# Nanobody design against a phage head-closure protein

The surface this nanobody covers takes in a short helical stretch, the loop that follows it and the edge of some neighbouring strands, with exposed nonpolar side chains set among charged ones. It belongs to a head-closure protein from an unclassified member of the Caudoviricetes, and the sequence used may be just one domain. Nothing here is measured experimentally: all structures and effects on binding are computed predictions.

Target sequence: MEVFKATKKPVTIEAIRFVETSRTQRKFGVSIEHNGMEVARFIGKPTRFPTVPDGTPQGKIVAVIETLEGDMHAELGDYIIKGVQGEFYPCKPEIFNATYNIHE

Starting nanobody: QVKLEESGGGLVQAGGSLRLSCAASGSISSINFMGWFRQAPGKEREFVADISIPGGSKYYADSVKGRFTIYRDNYKNTVYLQMNSLKPEDTAVYYCNAYVSREGKFYWGQGTQVTVSS

Backbone model:
């Protein structure tokens, strides 16, 4: 069995970027709002946006993406992609920009 | 905290109509969107429609566009879902929800059953 080269067939996918929409200074920190409602509409299912531990006292906000392999997290700034089979998964912006062209 | 009470579900023949209502109480000034998700037997809860509270922008799932209309009572914290041309595949428990952007959270009602017979 030999290693072989292949080129992936081009496909068009749908995606949304999970983004901060505003932030408000509070007495004991910063309150961050995001486009979670638009993300939930895109996924079409109830979607949670918990703060999870990240080694800091504040933690980080994530969108929880349910997959067949278990839950994955999209961080603020990540893309959420609807794959060709209708599956949803997160993608780092650096990887998304390297692998996709956004249609206008 | 937000509390939601749905009403208007029931049994209807295919092609018929129903109107769902959802009344919000509690911390209602914090609500940014109100709407519905639905859950058919053996399936996951899915988005149906919502409306923005400050602006009144309406959003629909593709499966209900042109048949369902969401609207808000300007004098109450109540949102309605007019469901026309109902199909058996619309059979589900319909859950009202309210989204609070400041919290990044959905609040849910108890659900109301809609059953569409052929």
């Amino acid at each position: 069995m030999e290693v072989f080269k292949a080129t992936k067939k081009p496909v068009t996918i749908e995606a949304i970027r999970f983004v901060e929409t505003s932030r408000t200074q509070r007495k004991f920190g910063v309150s961050i709002e995001h486009n979670g409602m638009e993300v939930a509409r895109f996924i079409g299912k109830p979607t949670r946006f918990p703060t999870v531990p990240d080694g800091t006292p504040q933690g980080k906000i994530v969108a929880v993406i349910e997959t067949l392999e278990g839950d994955m997290h999209a961080e603020l700034g990540d893309y959420i992609i609807k794959g060709v089979q209708g599956e949803f998964y997160p993608c780092k912006p650096e990887i998304f920009n390297a692998t996709y062209n956004i249609h206008e | 905290q937000v509390k939601l009470e749905e009403s208007g579900g029931g049994l209807v023949q295919a092609g018929g109509s129903l109107r769902l209502s959802c009344a919000a109480s509690g911390s209602i000034s914090s609500i940014n969107f109100m709407g519905w998700f639905r859950q058919a037997p053996g399936k996951e809860r899915e988005f149906v429609a919502d409306i923005s509270i400050p602006g009144g922008s309406k959003y629909y799932a593709d499966s209900v566009k042109g048949r369902f209309t969401i609207y808000r009572d300007n004098y109450k914290n109540t949102v309605y879902l007019q469901m026309n041309s109902l199909k058996p595949e619309d059979t589900a428990v319909y859950y009202c929800n309210a989204y609070v952007s400041r919290e990044g959270k959905f609040y849910w009602g108890q659900g109301t059953q809609v059953t569409v017979s052929s």

Residues are numbered sequentially along each chain, without an antibody numbering scheme.

In the starting model, the target's helical Met37 meets the binder's Phe33, Tyr99 and Phe106. Target Arg41 forms a salt bridge with binder Asp50 and rests against Phe47 and Tyr59. The nanobody framework covers the target loop at Gly44, Lys45 and Pro46. Each candidate is built on, and compared with, the best design so far, called the baseline.

## 1. F33L

The F33L swap in CDR1 is predicted to be severely damaging. Binder Phe33 packs against target Met37, and with leucine there the complex has no reliable pose. Leucine is still hydrophobic, so the reach or flat face of the ring may be what matters. The starting design remains the baseline.

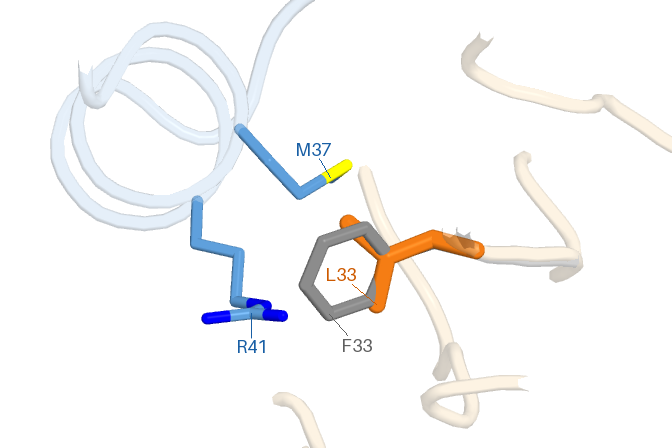
F33L is overlaid on the earlier pose near target Met37 and Arg41, with the old side chain gray, the new one orange and target residues blue. In every panel, a dashed line is a polar contact in that particular model; the text counts only contacts that most of the models share.

## 2. S101D

S101D, in CDR3, is predicted to be highly damaging. Binder Ser101 only grazes target Glu33, yet the aspartate version cannot be placed with confidence. Aspartate adds both bulk and a negative charge beside an acidic residue, and this candidate cannot separate the two effects.

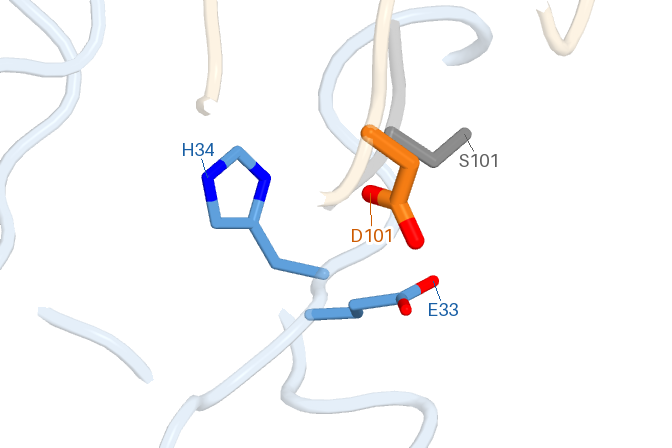
S101D is laid onto the earlier pose beside target Glu33 and His34.

## 3. Y99K

For Y99K, also in CDR3, the prediction is severe damage. Binder Tyr99 lies over target Gly36 and Met37, and no dependable complex emerges with lysine. Glycine leaves the helix backbone exposed, a surface that probably suits a broad ring better than a flexible, charged chain.

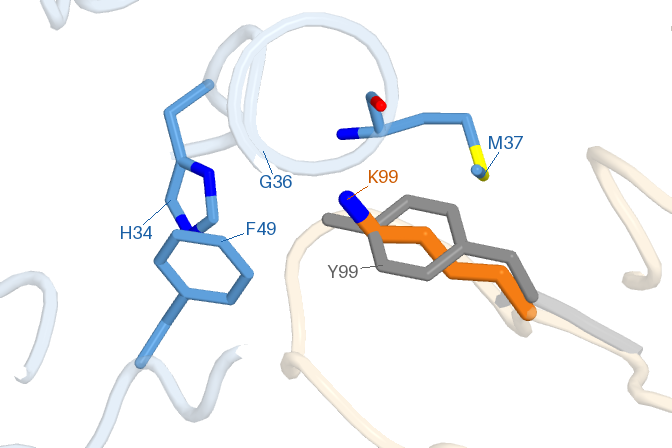
Y99K is shown on the earlier pose with target His34, Gly36, Met37 and Phe49.

## 4. F106N

The CDR3 swap F106N is predicted to be very damaging. Binder Phe106 covers target Met37 and Ala40, both nonpolar. Asparagine is shorter and favors hydrogen-bonding partners, which may explain why the binder no longer settles into a clear position.

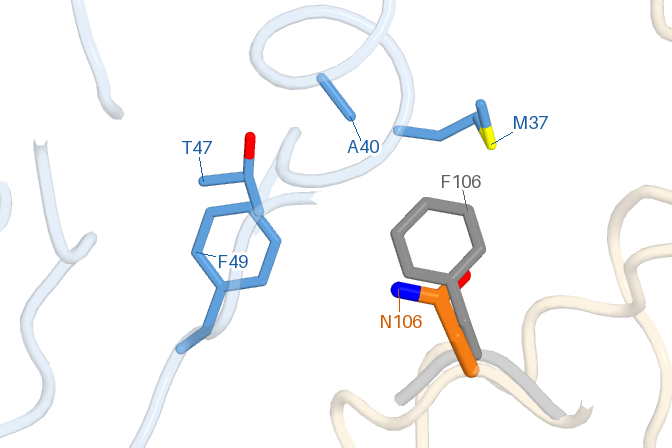
F106N is superimposed on the earlier pose near target Met37, Ala40 and Phe49.

## 5. S101M and G104V

Together, S101M and G104V are predicted to be severely damaging. In the binder's CDR3, Ser101 brushes target Glu33, while Gly104 lightly touches target His34 and Phe49. Both swaps add bulk and the pose becomes uncertain, but neither can be blamed individually.

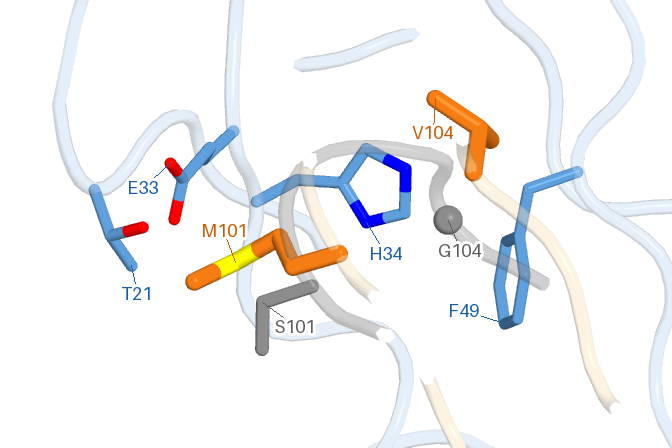
S101M and G104V are overlaid on the earlier pose near target Glu33, His34 and Phe49.

## 6. F106I

F106I is predicted to be highly damaging. Isoleucine keeps the hydrophobic character of the ring that covers target Met37 and Ala40, but gives no trustworthy pose. Hydrophobicity alone seems insufficient: a short side chain branched next to the backbone may be the wrong shape.

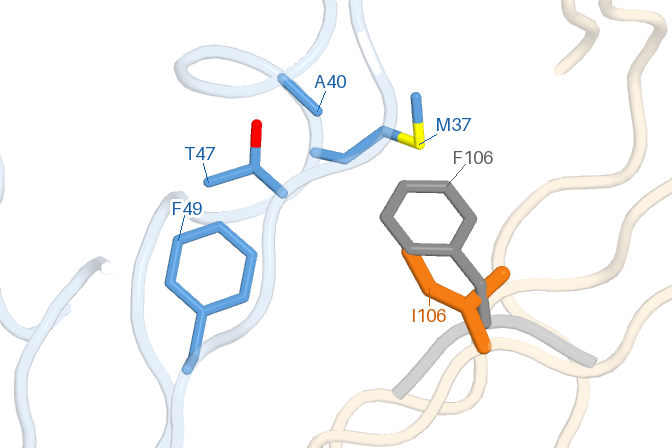
F106I is set on the earlier pose beside target Met37, Ala40 and Phe49.

## 7. S101H

With S101H, the predicted effect is severely damaging. A ring replaces the small serine next to target Glu33, and the binder's placement becomes unreliable. Histidine carries no negative charge, so crowding or a disturbed CDR3 shape is a likelier shared explanation at this position than repulsion.

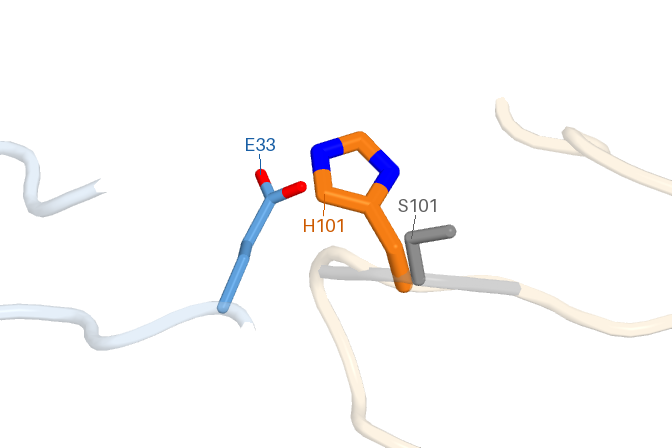
S101H appears on the earlier pose next to target Glu33.

## 8. Y99W

Y99W is predicted to be advantageous. Binder Trp99 keeps the tyrosine's packing on target Gly36 and Met37 and extends it to His34 and Phe49. Elsewhere, binder Asp50 comes into contact with target Met37.

The larger indole ring plausibly helps by spanning the helix surface and the aromatic side chains beside it. This candidate becomes the baseline.

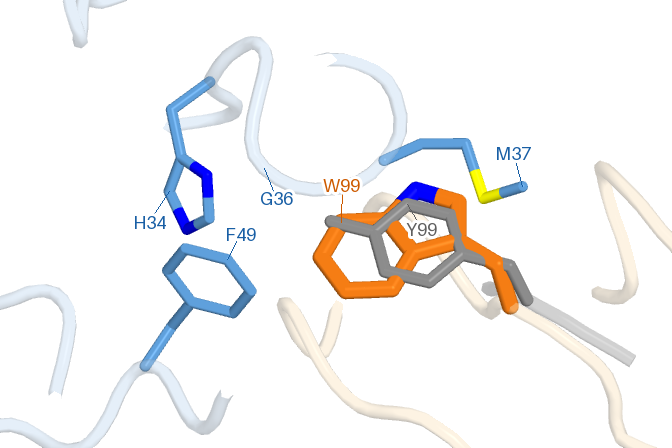
Y99W is shown with target His34, Gly36, Met37 and Phe49.

## 9. F106I with Trp99 in place

On the new baseline, F106I is again predicted to be highly damaging. Exchanging the ring on target Met37 and Ala40 for isoleucine still leaves no credible pose. The broader packing of binder Trp99 evidently does not compensate.

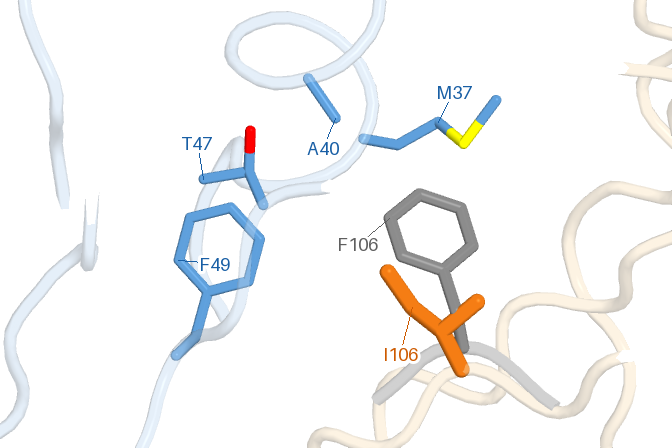
F106I is laid onto the earlier pose near target Met37, Ala40 and Phe49.

## 10. Y59I

In CDR2, Y59I is predicted to be severely damaging. Binder Tyr59 packs on target Arg41, and the isoleucine variant yields no convincing complex. Aromatic rings can lie against arginine's flat, positively charged end, an interaction that an aliphatic side chain cannot reproduce.

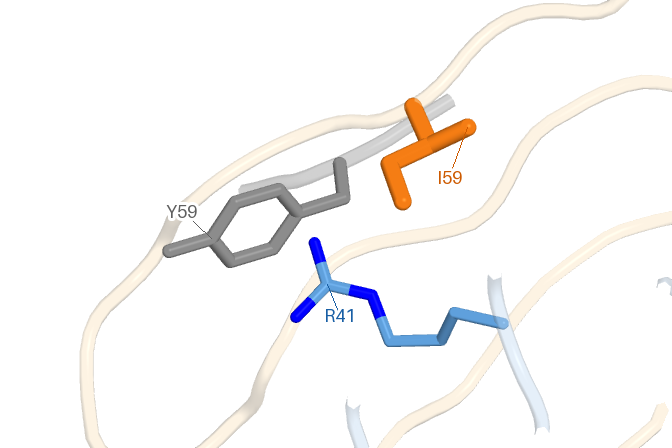
Y59I is shown with target Arg41.

## 11. G104L

The prediction for G104L is highly damaging. Binder Gly104 only skims target His34 and Phe49, and leucine leaves the pose unresolved. There may be no room for a side chain, or CDR3 may need a backbone shape that glycine adopts easily.

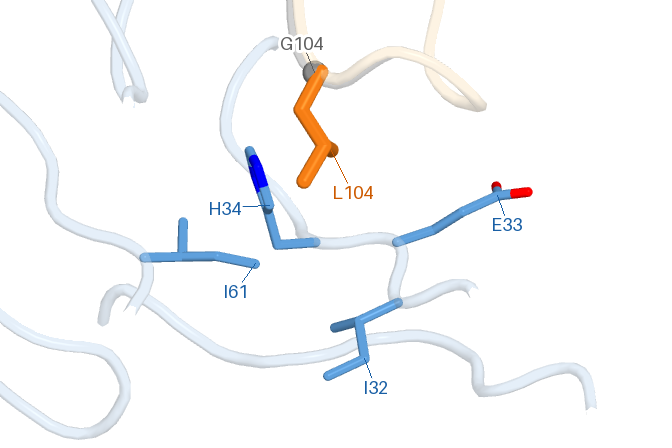
G104L is overlaid on the earlier pose near target Ile32, Glu33, His34 and Ile61.

## 12. S101K

S101K is predicted to be severely damaging. Lysine could in principle pair with target Glu33, which the serine just reaches, but no reliable complex forms in the model. Acidic, basic and ring-bearing replacements all fare badly, suggesting a need for small size, although the faint contact does little to explain so large an effect.

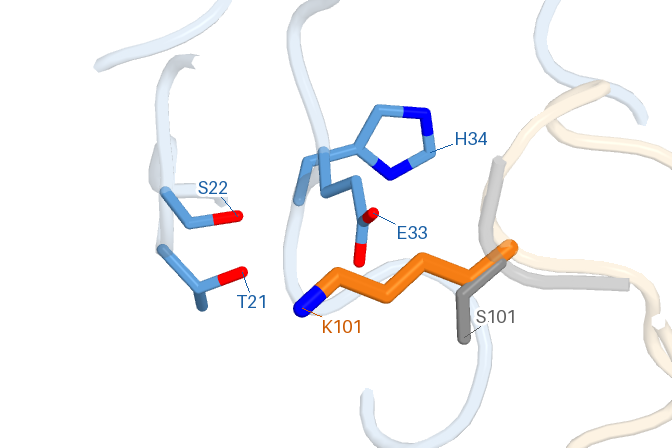
S101K is placed on the earlier pose near target Thr21, Ser22, Glu33 and His34.

## 13. W99D

W99D is predicted to be very damaging. It removes the ring spanning target His34, Gly36, Met37 and Phe49, and the binder loses its defined position. As with lysine, a charged side chain seems a poor substitute for an aromatic face on this largely nonpolar patch.

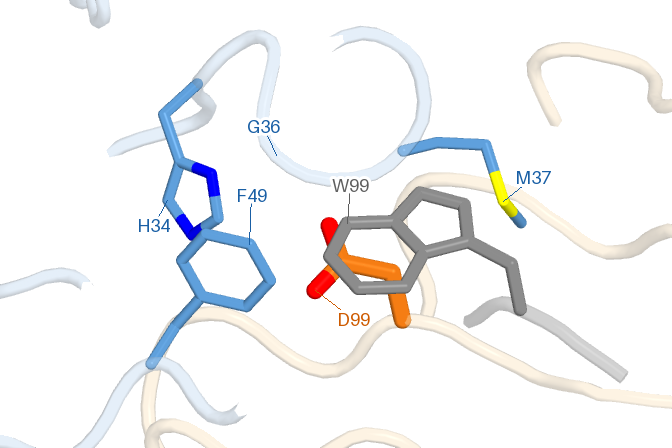
W99D is shown with target His34, Gly36, Met37 and Phe49.

## 14. D50F

Severe damage is predicted for the CDR2 swap D50F. Binder Asp50 touches target Met37 and forms the salt bridge with Arg41, whereas phenylalanine gives no dependable pose. The swap both removes the arginine's charge partner and inserts a bulky ring, and either could be responsible.

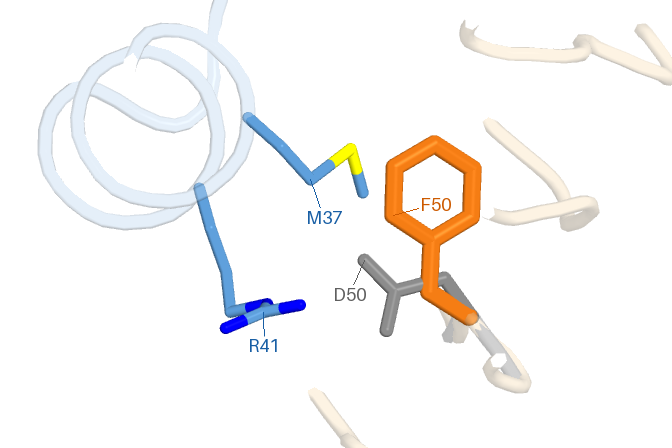
D50F is superimposed on the earlier pose beside target Met37 and Arg41.

## 15. P54S and F106M

The pair P54S and F106M is predicted to be advantageous. Binder position 54, in CDR2, has no steady contact with the target as either proline or serine. Binder Met106 keeps the packing on target Met37 but gives up Ala40.

The surrounding contacts shift too. Binder Phe33 gains target Arg41, and the framework's Phe37 and Phe47 both gain target Met37, while binder Asp50 loses it. Methionine, being longer and more flexible than isoleucine and less polar than asparagine, may let the helix settle against the framework. Serine could also alter CDR2, however, so neither swap can take the credit alone. Both pass into the new baseline.

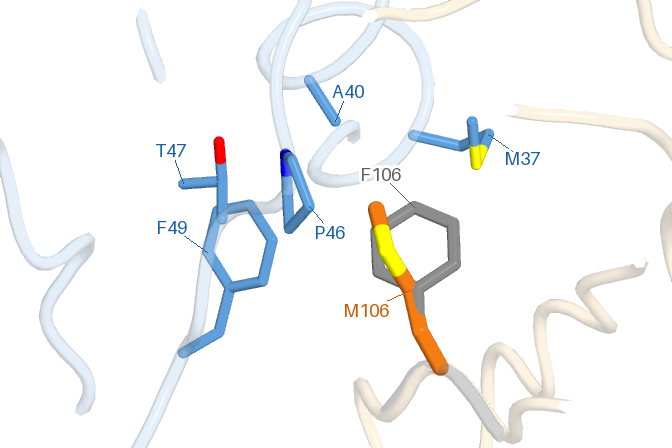
F106M is shown with target Met37, Ala40, Pro46, Thr47 and Phe49.

## 16. Y59W

Y59W is predicted to be damaging. Binder Trp59 still packs on target Arg41, but binder Phe47 loses its contact with target Met37. The milder setback compared with isoleucine fits a preference for a ring here, though the larger one may nudge its neighbours out of place. Tyrosine stays.

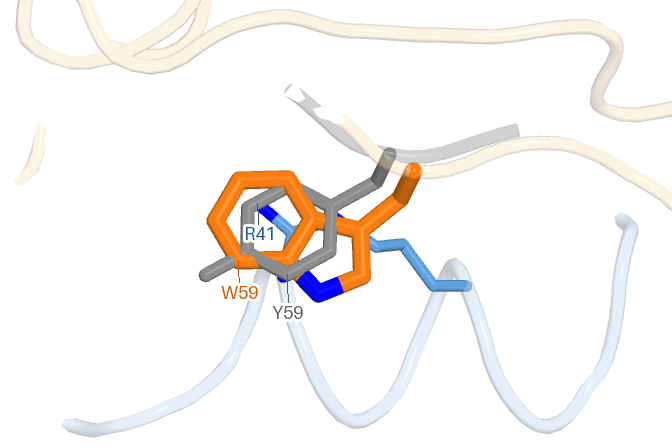
Y59W is shown beside target Arg41.

## 17. F33L and Y59I

Combining F33L with Y59I is predicted to be severely damaging. Binder Phe33 now contacts target Met37 and Arg41, and Tyr59 also lies against Arg41. With both rings gone there is no trustworthy pose, consistent with the effect of each swap alone on earlier baselines.

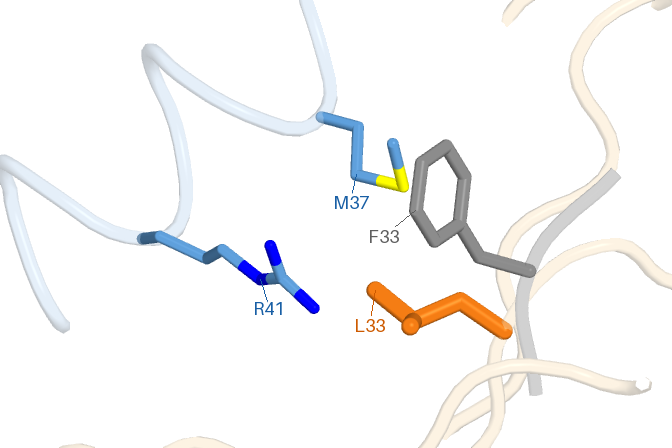
F33L is shown with target Met37 and Arg41.

## 18. Y59M

Y59M is predicted to be highly damaging. Replacing the tyrosine on target Arg41 with methionine leaves the binder without a clear placement. A flexible chain does no better than branched isoleucine, which strengthens the inference that this position needs an aromatic ring.

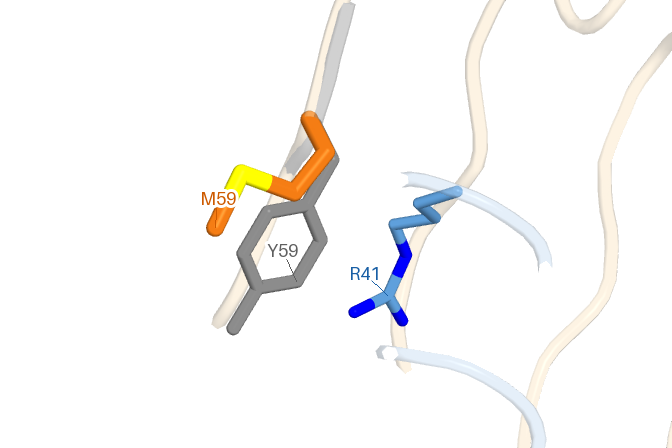
Y59M is overlaid on the earlier pose next to target Arg41.

## 19. N97M

N97M, at the base of CDR3, is predicted to be advantageous. Binder Asn97 makes no consistent contact with the target, whereas Met97 packs on target Met37. Binder Phe47 loses its own contact with that residue but still meets target Arg41 and Gly44. The longer, nonpolar side chain probably helps enclose the target methionine, and this candidate becomes the baseline.

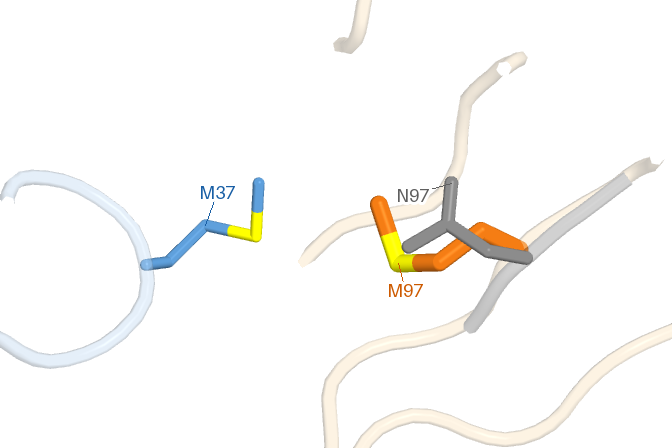
N97M is shown with target Met37.

## The resulting design

The best design carries P54S, N97M, Y99W and F106M. Its predicted binding is much better than that of the starting nanobody, and its interface is modelled with confidence.

Final nanobody: QVKLEESGGGLVQAGGSLRLSCAASGSISSINFMGWFRQAPGKEREFVADISISGGSKYYADSVKGRFTIYRDNYKNTVYLQMNSLKPEDTAVYYCMAWVSREGKMYWGQGTQVTVSS

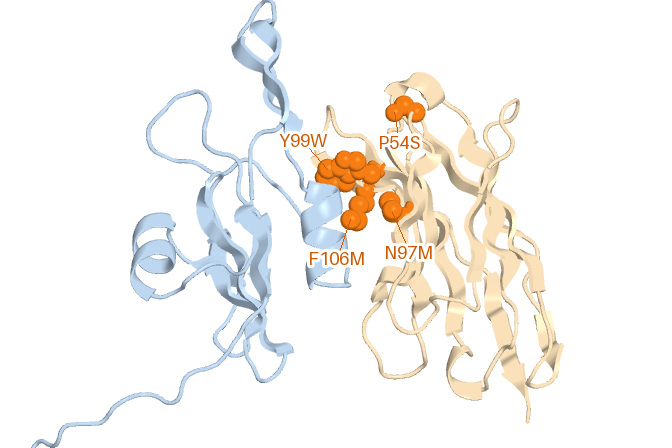
The whole final complex shows the target in pale blue, the binder in pale orange and the side chains that differ from the start as orange spheres.

## What this target wants from a binder

The predictions favor a nonpolar enclosure around target Met37, supplied by binder Phe33, Phe37, Met97, Trp99 and Met106. Position 99 does best with a broad aromatic ring that also reaches target His34 and Phe49. Position 106 accepts phenylalanine or methionine, the latter tested only alongside P54S.

At target Arg41, they favor an acidic partner, binder Asp50, with aromatic rings nearby at 33, 47 and 59. Tyrosine is the best of the residues tried at 59.

The framework contacts persist from start to finish, though no swap tests them. Binder Phe37, Arg45 and Trp108 pack on target Pro46, Glu44 forms a salt bridge with target Lys45, and Phe47 makes a backbone hydrogen bond with target Gly44. Like charges also remain close and untested, with binder Glu44 near target Glu66 and binder Arg102 near target Arg26.

The predictions argue against aliphatic replacements for the rings at binder positions 33 and 59, charge at 99, phenylalanine at 50, and asparagine or isoleucine at 106. They also favor keeping binder Ser101 and Gly104 small, however lightly these residues touch the target.